# Shaping a minibinder against a diguanylate cyclase

The target is a diguanylate cyclase from an unclassified Pseudoalteromonas, possibly just one domain of the protein. Enzymes of this family make the bacterial messenger cyclic di-GMP.

Target sequence: MANRRCFDETLKSEIRRCARNKQSLSLIICDIDFFKRYNDNYGHQKGDDALKLVAKTLNQLCRREGDLAARYGGEEFAIILPLLKSAECHRFALLLQQKIALLNIVHSDSSVAKTITLSVGFYSAYPTKNTRPETIINNADAALYEAKETGRNKICQFFESN

The binder is an 85-residue minibinder.

Starting sequence: DLKKELEKLIAEAKELLKTATEEQKKKINKLIEVAEKIKNGEYEPKPKDTKGSYADSVEENGTIILTLRVPVKKGIYRYNSILIN

A model of the two together, with the target as the first chain:
């Protein structure tokens, strides 16, 4: 799985490419729900095993050329999805949550499910030459924050209102 | 359990009606109608697309996708979605 530096570099290049070609770009940021509790209950080795399984699953979902799944932080993952619009990105996020549920990784200390789940934030845009990577990241992250605040195991979208 | 998920979707959709525009109310009420029929075992899937900012009901490849998008903060929706095979 790609690291944070590879993610940052790829996001910059995909923004420029999508802006030049007038194409959409979507970003997902997701986080493992109650992962500190998971590690406290099962130990860090089991936590590392769970991270590897989640990472493998996210990589397998990235089937199109230009898709990138990356480890963004300790328990956070990011997915760059060129050409996906808002509705398509939401369906990708639904499939993502279903595939994670199918891993059946038991999490007895989760408040939201019997197995590991993800909270998901996403943002979809048509970048321009002036679009900054930080803006796309911050918008997806704000949506992820609200997914956590509104109950976890949720999908939130940042959208631009006029 | 599908029944409980549908009950939660319906309850949240009814709450959203309190602040929805008349155009969005039609789409939210359609979502509620479809969800109630599925809950009661009375609905057969039909290919329809009822796009809206708050509520969609669509069928893709034999799967019904019910989607409610709830405004939870300025500029942010939370999705409540149910897939029915």
């Amino acid at each position: 799985m790609a690291n944070r530096r590879c993610f940052d570099e790829t996001l910059k290049s995909e923004i420029r490419r999508c802006a030049r070609n007038k194409q959409s770009l979507s970003l997902i940021i997701c986080d493992i729900d109650f992962f500190k509790r998971y590690n406290d209950n099962y130990g860090h080795q089991k936590g590392d095993d769970a991270l590897k399984l989640v990472a493998k699953t996210l990589n397998q979902l990235c089937r199109r050329e230009g898709d990138l799944a990356a480890r963004y932080g300790g328990e956070e993952f990011a997915i760059i999805l060129p050409l996906l619009k808002s509705a398509e990105c939401h369906r990708f996020a639904l499939l993502l949550q279903q595939k994670i549920a199918l891993l059946n990784i038991v999490h007895s200390d989760s408040s939201v499910a019997k197995t590991i789940t993800l909270s998901v934030g996403f943002y979809s845009a048509y970048p321009t030459k002036n679009t900054r990577p930080e803006t796309i990241i911050n918008n997806a992250d704000a949506a992820l924050y609200e997914a956590k605040e509104t109950g976890r195991n949720k999908i939130c979208q940042f959208f631009e209102s006029n | 359990d599908l029944k409980k998920e549908l009950e939660k979707l319906i309850a949240e959709a009814k709450e959203l009606l309190k602040t929805a525009t008349e155009e969005q109310k039609k789409k939210i009420n359609k979502l509620i109608e479809v969800a109630e029929k599925i809950k009661n075992g009375e609905y057969e899937p039909k290919p329809k697309d009822t796009k809206g900012s708050y509520a969609d009901s669509v069928e893709e490849n034999g799967t019904i996708i019910l989607t409610l998008r709830v405004p939870v903060k300025k500029g942010i929706y939370r999705y409540n979605s149910i897939l029915i095979n």

The site centres on a target strand running from K154 to F158, followed by the loop residue F159. One neighbouring helix presents H90, R91, L94 and Q98, and another presents A142, A143, E146 and T150. The binder lays its third strand alongside the target strand.

All structures and binding outcomes here come from computation, not from laboratory measurement. Each trial is compared with the parent, the best design up to that point.

## The third strand and its neighbours

Trial 1 makes I76G. Binder I76, on the third strand, packs against target A142, A143, E146 and F158. The edit is predicted to hurt binding badly, and the variant has no reliable docked position. Glycine probably leaves this largely nonpolar patch uncovered while also loosening the strand.

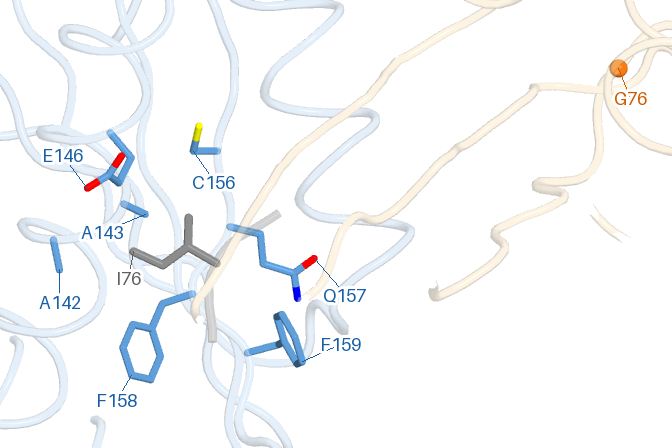
I76G, overlaid on the parent's pose near target A142, A143, E146 and F158, with the old side chain gray, the new one orange and target residues blue. Dashes in these pictures mark polar contacts in a single prediction; a bond that most other predictions lack is treated as absent in the text.

Trial 2 makes N80H, at a third-strand residue with no consistent target contact. The variant is expected to surpass the parent in binding. H80 has no consistent contact here either, so the contacts do not explain the gain. N80H is carried forward.

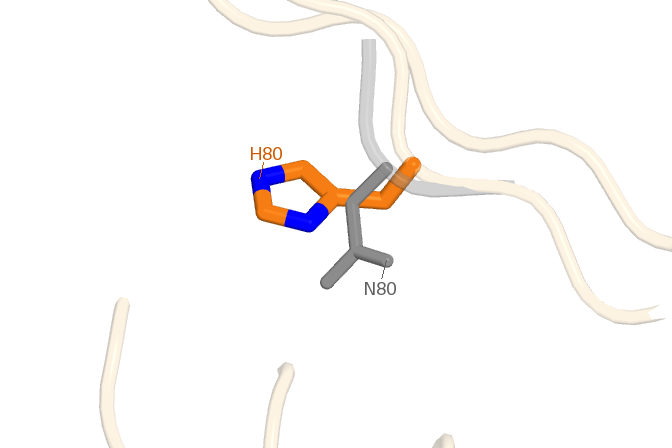
N80H, with no target residue close enough to draw.

Trial 3 combines R69P, K73S and I76G. On the binder's second strand, R69 rests against target F159 and K73 forms a salt bridge with target E146, while I76 covers the patch around A142. Predicted binding falls far below the parent's, and no convincing complex emerges. I76G alone had that effect, so we learn little about the other two edits.

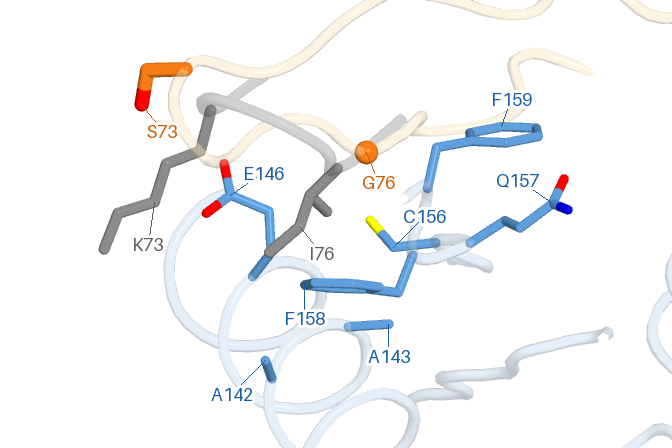
I76G and K73S near target A142, A143, E146 and F158.

Trial 4 makes L83V, farther along the third strand, where the parent's leucine lies against target Q98. Predicted binding stays put. Valine only grazes target L94 and Q98, and binder R78 now sits near the like-charged target K154. A smaller nonpolar side chain seems tolerable, but the parent keeps leucine.

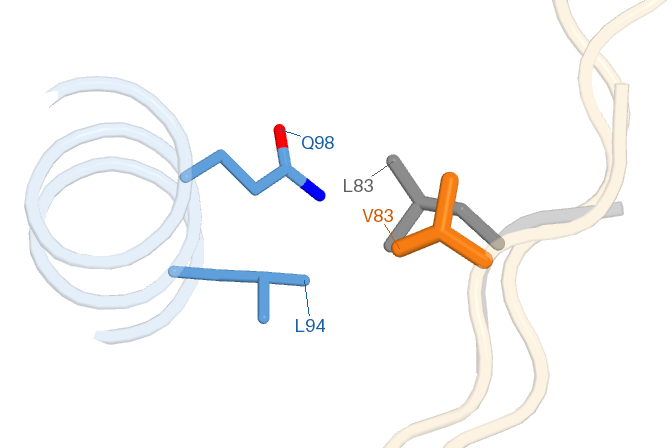
L83V beside target L94 and Q98.

## Around target F159 and H90

Trial 5 makes K51E in a binder loop that touches target F159. The edit is predicted to neither help nor hurt binding, and is not kept. E51 still packs on F159, suggesting that the contact relies on the side chain's carbon stem more than its charge. Binder K48 also settles against target A87, though close to the positive R91.

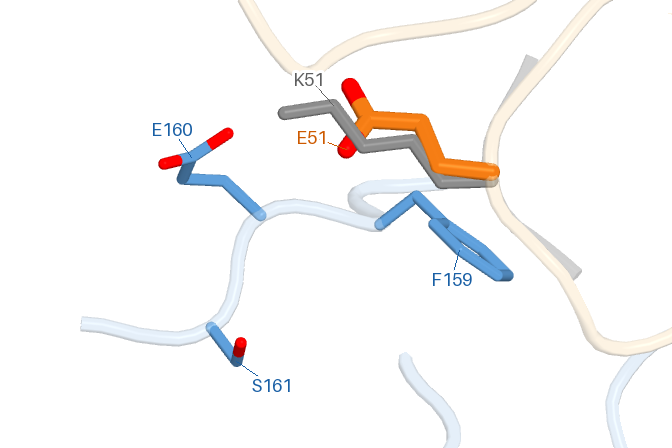
K51E near target F159, E160 and S161.

Trial 6 makes Y77I. Binder Y77 pairs its backbone with target Q157 and sets its ring against F159. The variant is expected to fall short of the parent. Isoleucine keeps both interactions, while binder V72 gains contact with target E146, and R78 stops packing on target K154 but stays near its positive charge. A branched side chain may fit F159 less well than a flat ring does.

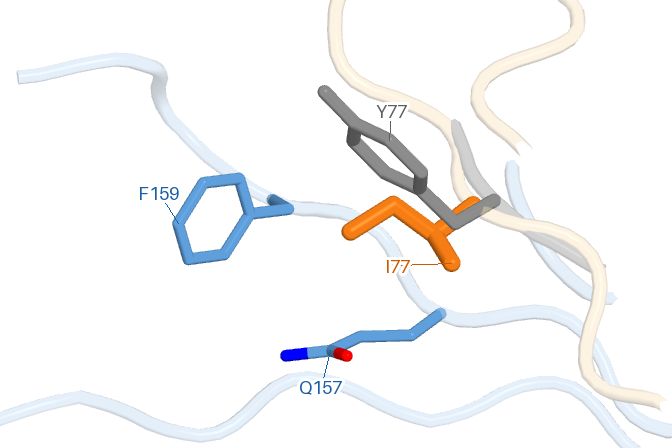
Y77I beside target Q157 and F159.

Trial 7 combines D49F, I65P and Y79R. Binder loop residue D49 touches target K85 and hydrogen-bonds to the backbone of A87, and second-strand I65 brushes L94. Binder Y79 packs among target H90, F122, I155 and Q157, with a backbone hydrogen bond to I155 and another bond to Q157. In the prediction, the variant greatly underperforms the parent and finds no dependable placement. Proline could disrupt the strand and arginine may suit the partly nonpolar pocket poorly, but no edit is isolated.

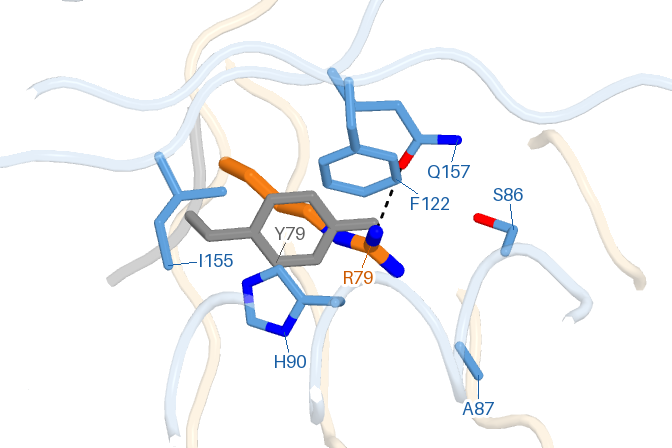
Y79R among target H90, F122, I155 and Q157.

Trial 8 combines K73G, Y77F and Y79A, changing the binder residues that meet target E146, F159 and the H90 pocket, respectively. Computed binding drops steeply, leaving no trustworthy arrangement of the chains. Losing a salt bridge and emptying the pocket are both plausible causes, and neither can be singled out.

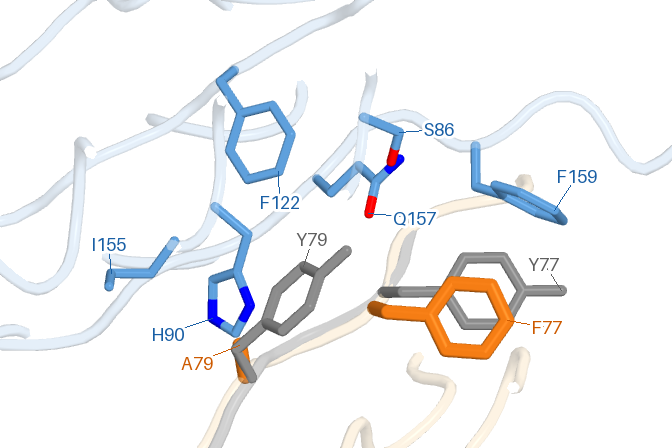
Y79A and Y77F near target H90, F122, I155, Q157 and F159.

Trial 9 combines R69A, K73R and Y77M. In the parent, R69 and Y77 both touch target F159, and K73 pairs with E146. Together the edits are predicted to hurt binding. R73 keeps the salt bridge and M77 keeps the tyrosine's contacts, but A69 has no lasting contact. The binder shifts: its V58 and V72 meet target R91 and E146, while I76 leaves A143 and F158. Poorer packing around F158 and F159 may be responsible.

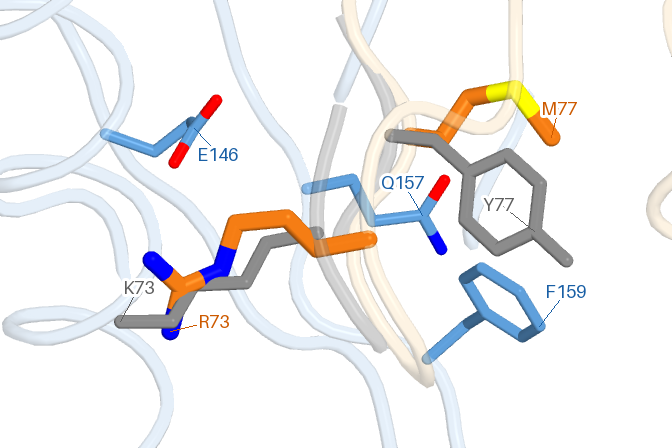
Y77M and K73R near target E146, Q157 and F159.

## The ends of the third strand

Trial 10 makes L83D, replacing the leucine that rests on target Q98. This variant is expected to bind less well than the parent. Aspartate hardly reaches Q98. Since valine also makes only light contact and was tolerated, the likelier problem is a charge near the nonpolar L94, or aspartate's poor fit in a strand.

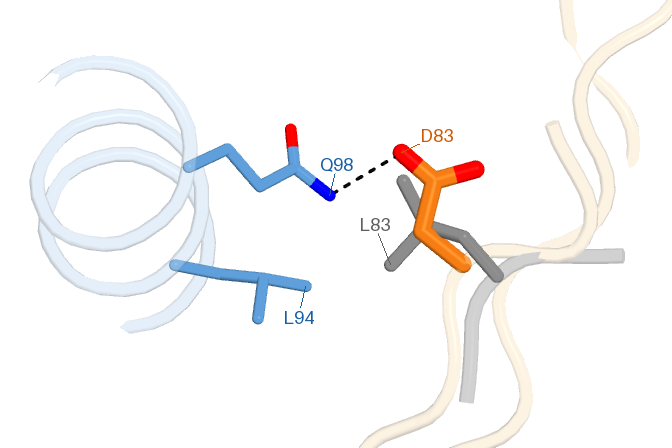
L83D beside target L94 and Q98.

Trial 11 combines R69I, G75N and L83I. Binder R69 touches target F159, G75 bonds to the F159 backbone from the loop before the third strand, and L83 touches Q98. The variant's modelled binding underperforms the parent's. N75 keeps the backbone bond, adds another hydrogen bond to the F159 backbone and packs on F158. However, I69 loses hold of F159 and I83 only skims Q98. New contacts in one place need not improve the whole design.

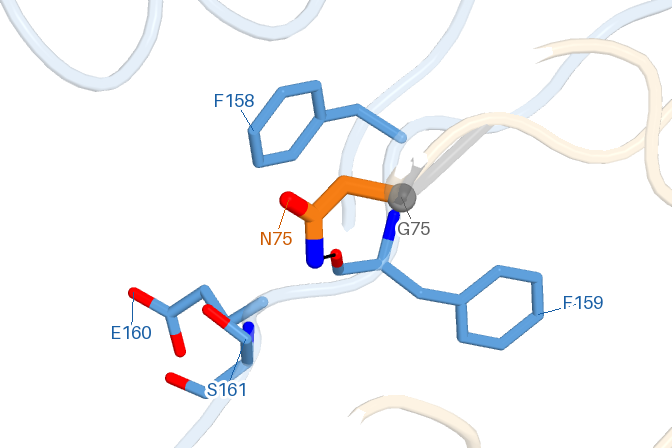
G75N near target F158, F159, E160 and S161.

## The binder's helices and the strand pairing

Trial 12 combines K30E, P47D and Y77F. Neither K30, in the binder's second helix, nor loop residue P47 has a steady target contact, while Y77 meets target Q157 and F159. Predicted binding goes up sharply, and all three edits enter the parent. E30 forms a salt bridge with target K154, D47 makes no regular contact, and F77 retains the tyrosine's interactions. Turning a positive charge negative near K154 is an attractive explanation, although the edits' separate shares are unknown.

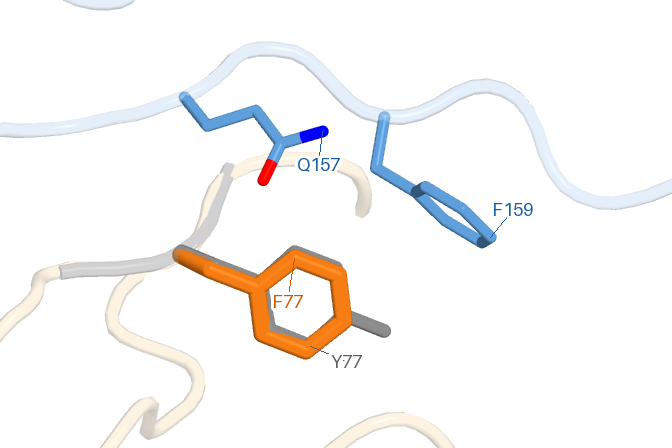
Y77F beside target Q157 and F159.

Trial 13 combines K27N, T67G and F77R. Binder K27, in the second helix, lightly touches target N153, second-strand T67 packs on H90, and F77 lies on F159. The combination is predicted to hurt binding severely, and the binder cannot be placed with confidence. Glycine may weaken the sheet and uncover H90, and arginine may be a poor substitute for the ring.

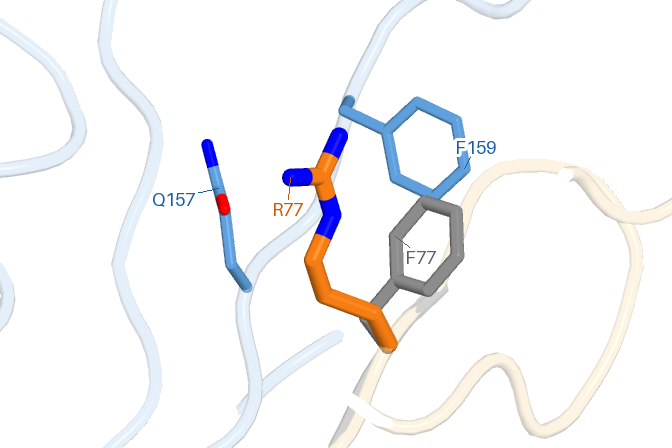
F77R beside target Q157 and F159.

Trial 14 makes S81L. This third-strand serine hydrogen-bonds to target H90 and packs on L94. The variant is expected to fall far short of the parent. Leucine still touches L94 but cannot make the hydrogen bond, the binder shifts, and its E30 loses the salt bridge to target K154. The position probably has too little room for leucine.

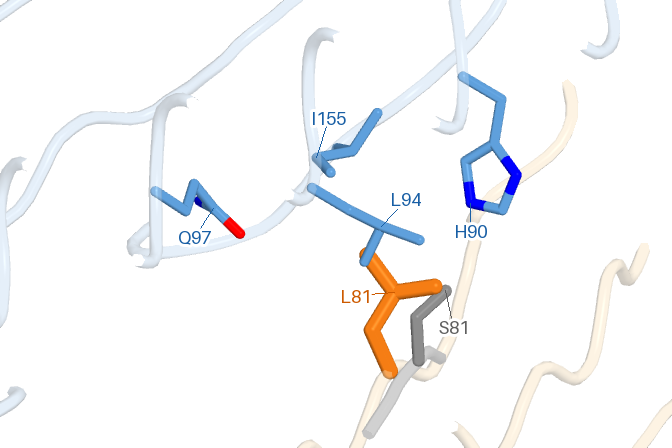
S81L among target H90, L94, Q97 and I155.

Trial 15 makes E15K, in the binder's first helix, with no stable target contact in the parent. The variant's predicted binding outperforms the parent's, so E15K is kept. K15 makes no stable contact either. Binder K27 gains a hydrogen bond to target Q97, while binder R69 and R78 lose theirs to Q157 and T150, and I76 leaves A143. The effect seems indirect, and these mixed changes do not clearly account for it.

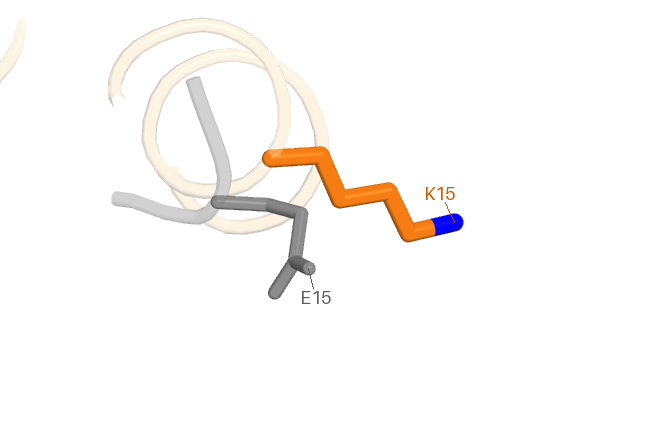
E15K, with no target residue near enough to be shown.

Trial 16 combines E23D, E30Y and F77Y. Binder E23, in the second helix, grazes target T115, E30 pairs with K154, and F77 meets Q157 and F159. Modelled binding goes down a long way. D23 and Y30 make no steady contacts, whereas Y77 keeps those of phenylalanine. Binder K48 and D49 gain contacts around target K85 to A87, but binder K27, K46 and N85 lose polar links to Q97, E146 and Q98, respectively. The result fits an important E30 salt bridge without isolating it.

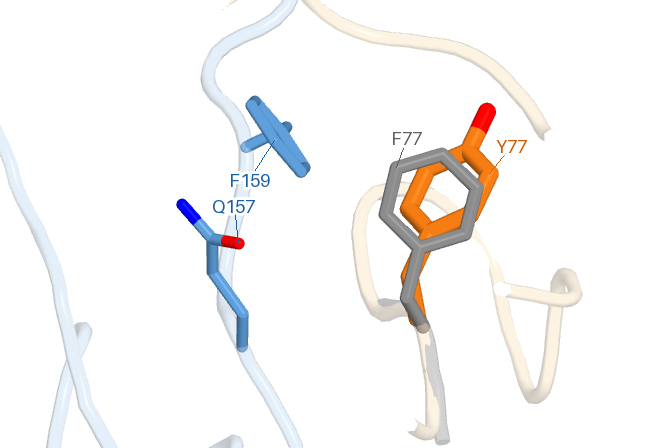
F77Y beside target Q157 and F159.

## The helix bearing target L94

Trial 17 makes L83Y. In this parent, binder L83 packs on target L94 and hydrogen-bonds through its backbone to Q98. The edit is predicted to hurt binding greatly. Tyrosine packs on both residues, but the backbone bond disappears, as do the bonds from binder K27 to Q97 and N85 to Q98. Binder R69 and I76 regain contact with Q157 and A143. The large ring probably crowds this end of the interface.

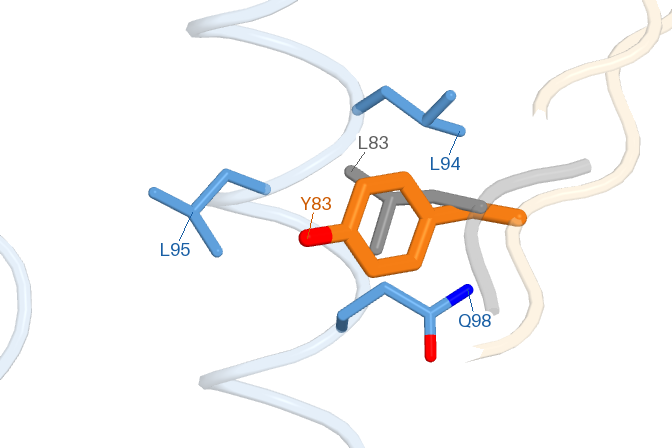
L83Y near target L94, L95 and Q98.

Trial 18 makes S81T, at the serine that bonds to target H90 and touches L94. The variant is expected to trail the parent. Threonine keeps both interactions and also packs on H90, but binder T67 loses its own contact there. The binder's K27 and K46 release Q97 and E146, although its R69, V72 and I76 gain contacts. Even one added methyl group seems to disturb the fit, in line with the larger predicted loss for leucine.

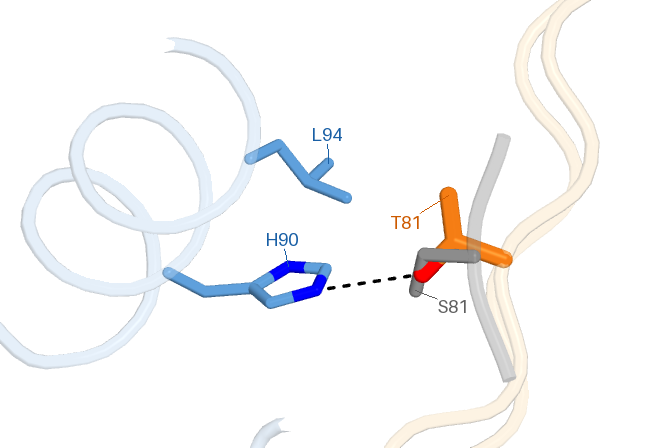
S81T beside target H90 and L94.

## What this target wants from a binder

The best design comes from trial 15 and carries E15K, K30E, P47D, Y77F and N80H. It is predicted to bind far better than the starting design, with a confidently modelled interface.

Final sequence: DLKKELEKLIAEAKKLLKTATEEQKKKINELIEVAEKIKNGEYEPKDKDTKGSYADSVEENGTIILTLRVPVKKGIFRYHSILIN

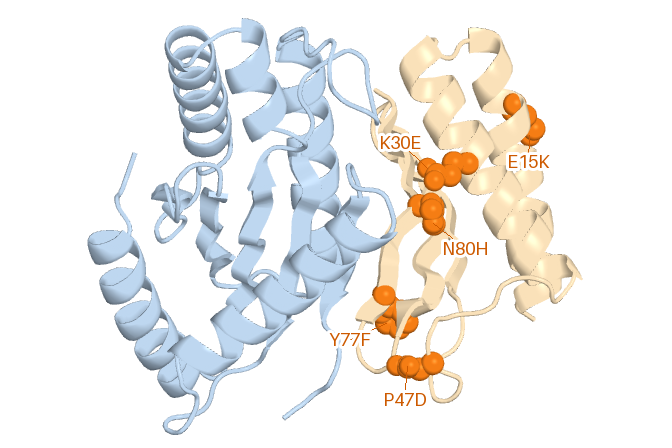
The whole final complex, with the target pale blue, the binder pale orange and side chains that differ from the start as orange spheres.

The predictions favor backbone pairing of binder positions 75, 77 and 79 with target F159, Q157 and I155. Along that stretch, they favor a substantial nonpolar side chain at 76, over A142 and F158, and an aromatic ring at 77, against F159. Y79 fills the pocket by H90 and F122 and looks worth keeping, though it was changed only alongside other residues. Serine fits best of those tried at 81, and a modest nonpolar residue, leucine or valine, suits 83.

Around this core, the favored design matches charges, with binder E30 against target K154, and binder K46 and K73 against E146. It also holds H80, which in the final model packs on K154, and K15, whose predicted benefit appears indirect.

The predictions argue against glycine at 76, isoleucine at 77, extra bulk at 81, and aspartate or tyrosine at 83. With less certainty, because those edits came in groups, they also discourage proline or glycine in the second strand and giving up the negative charge at 30.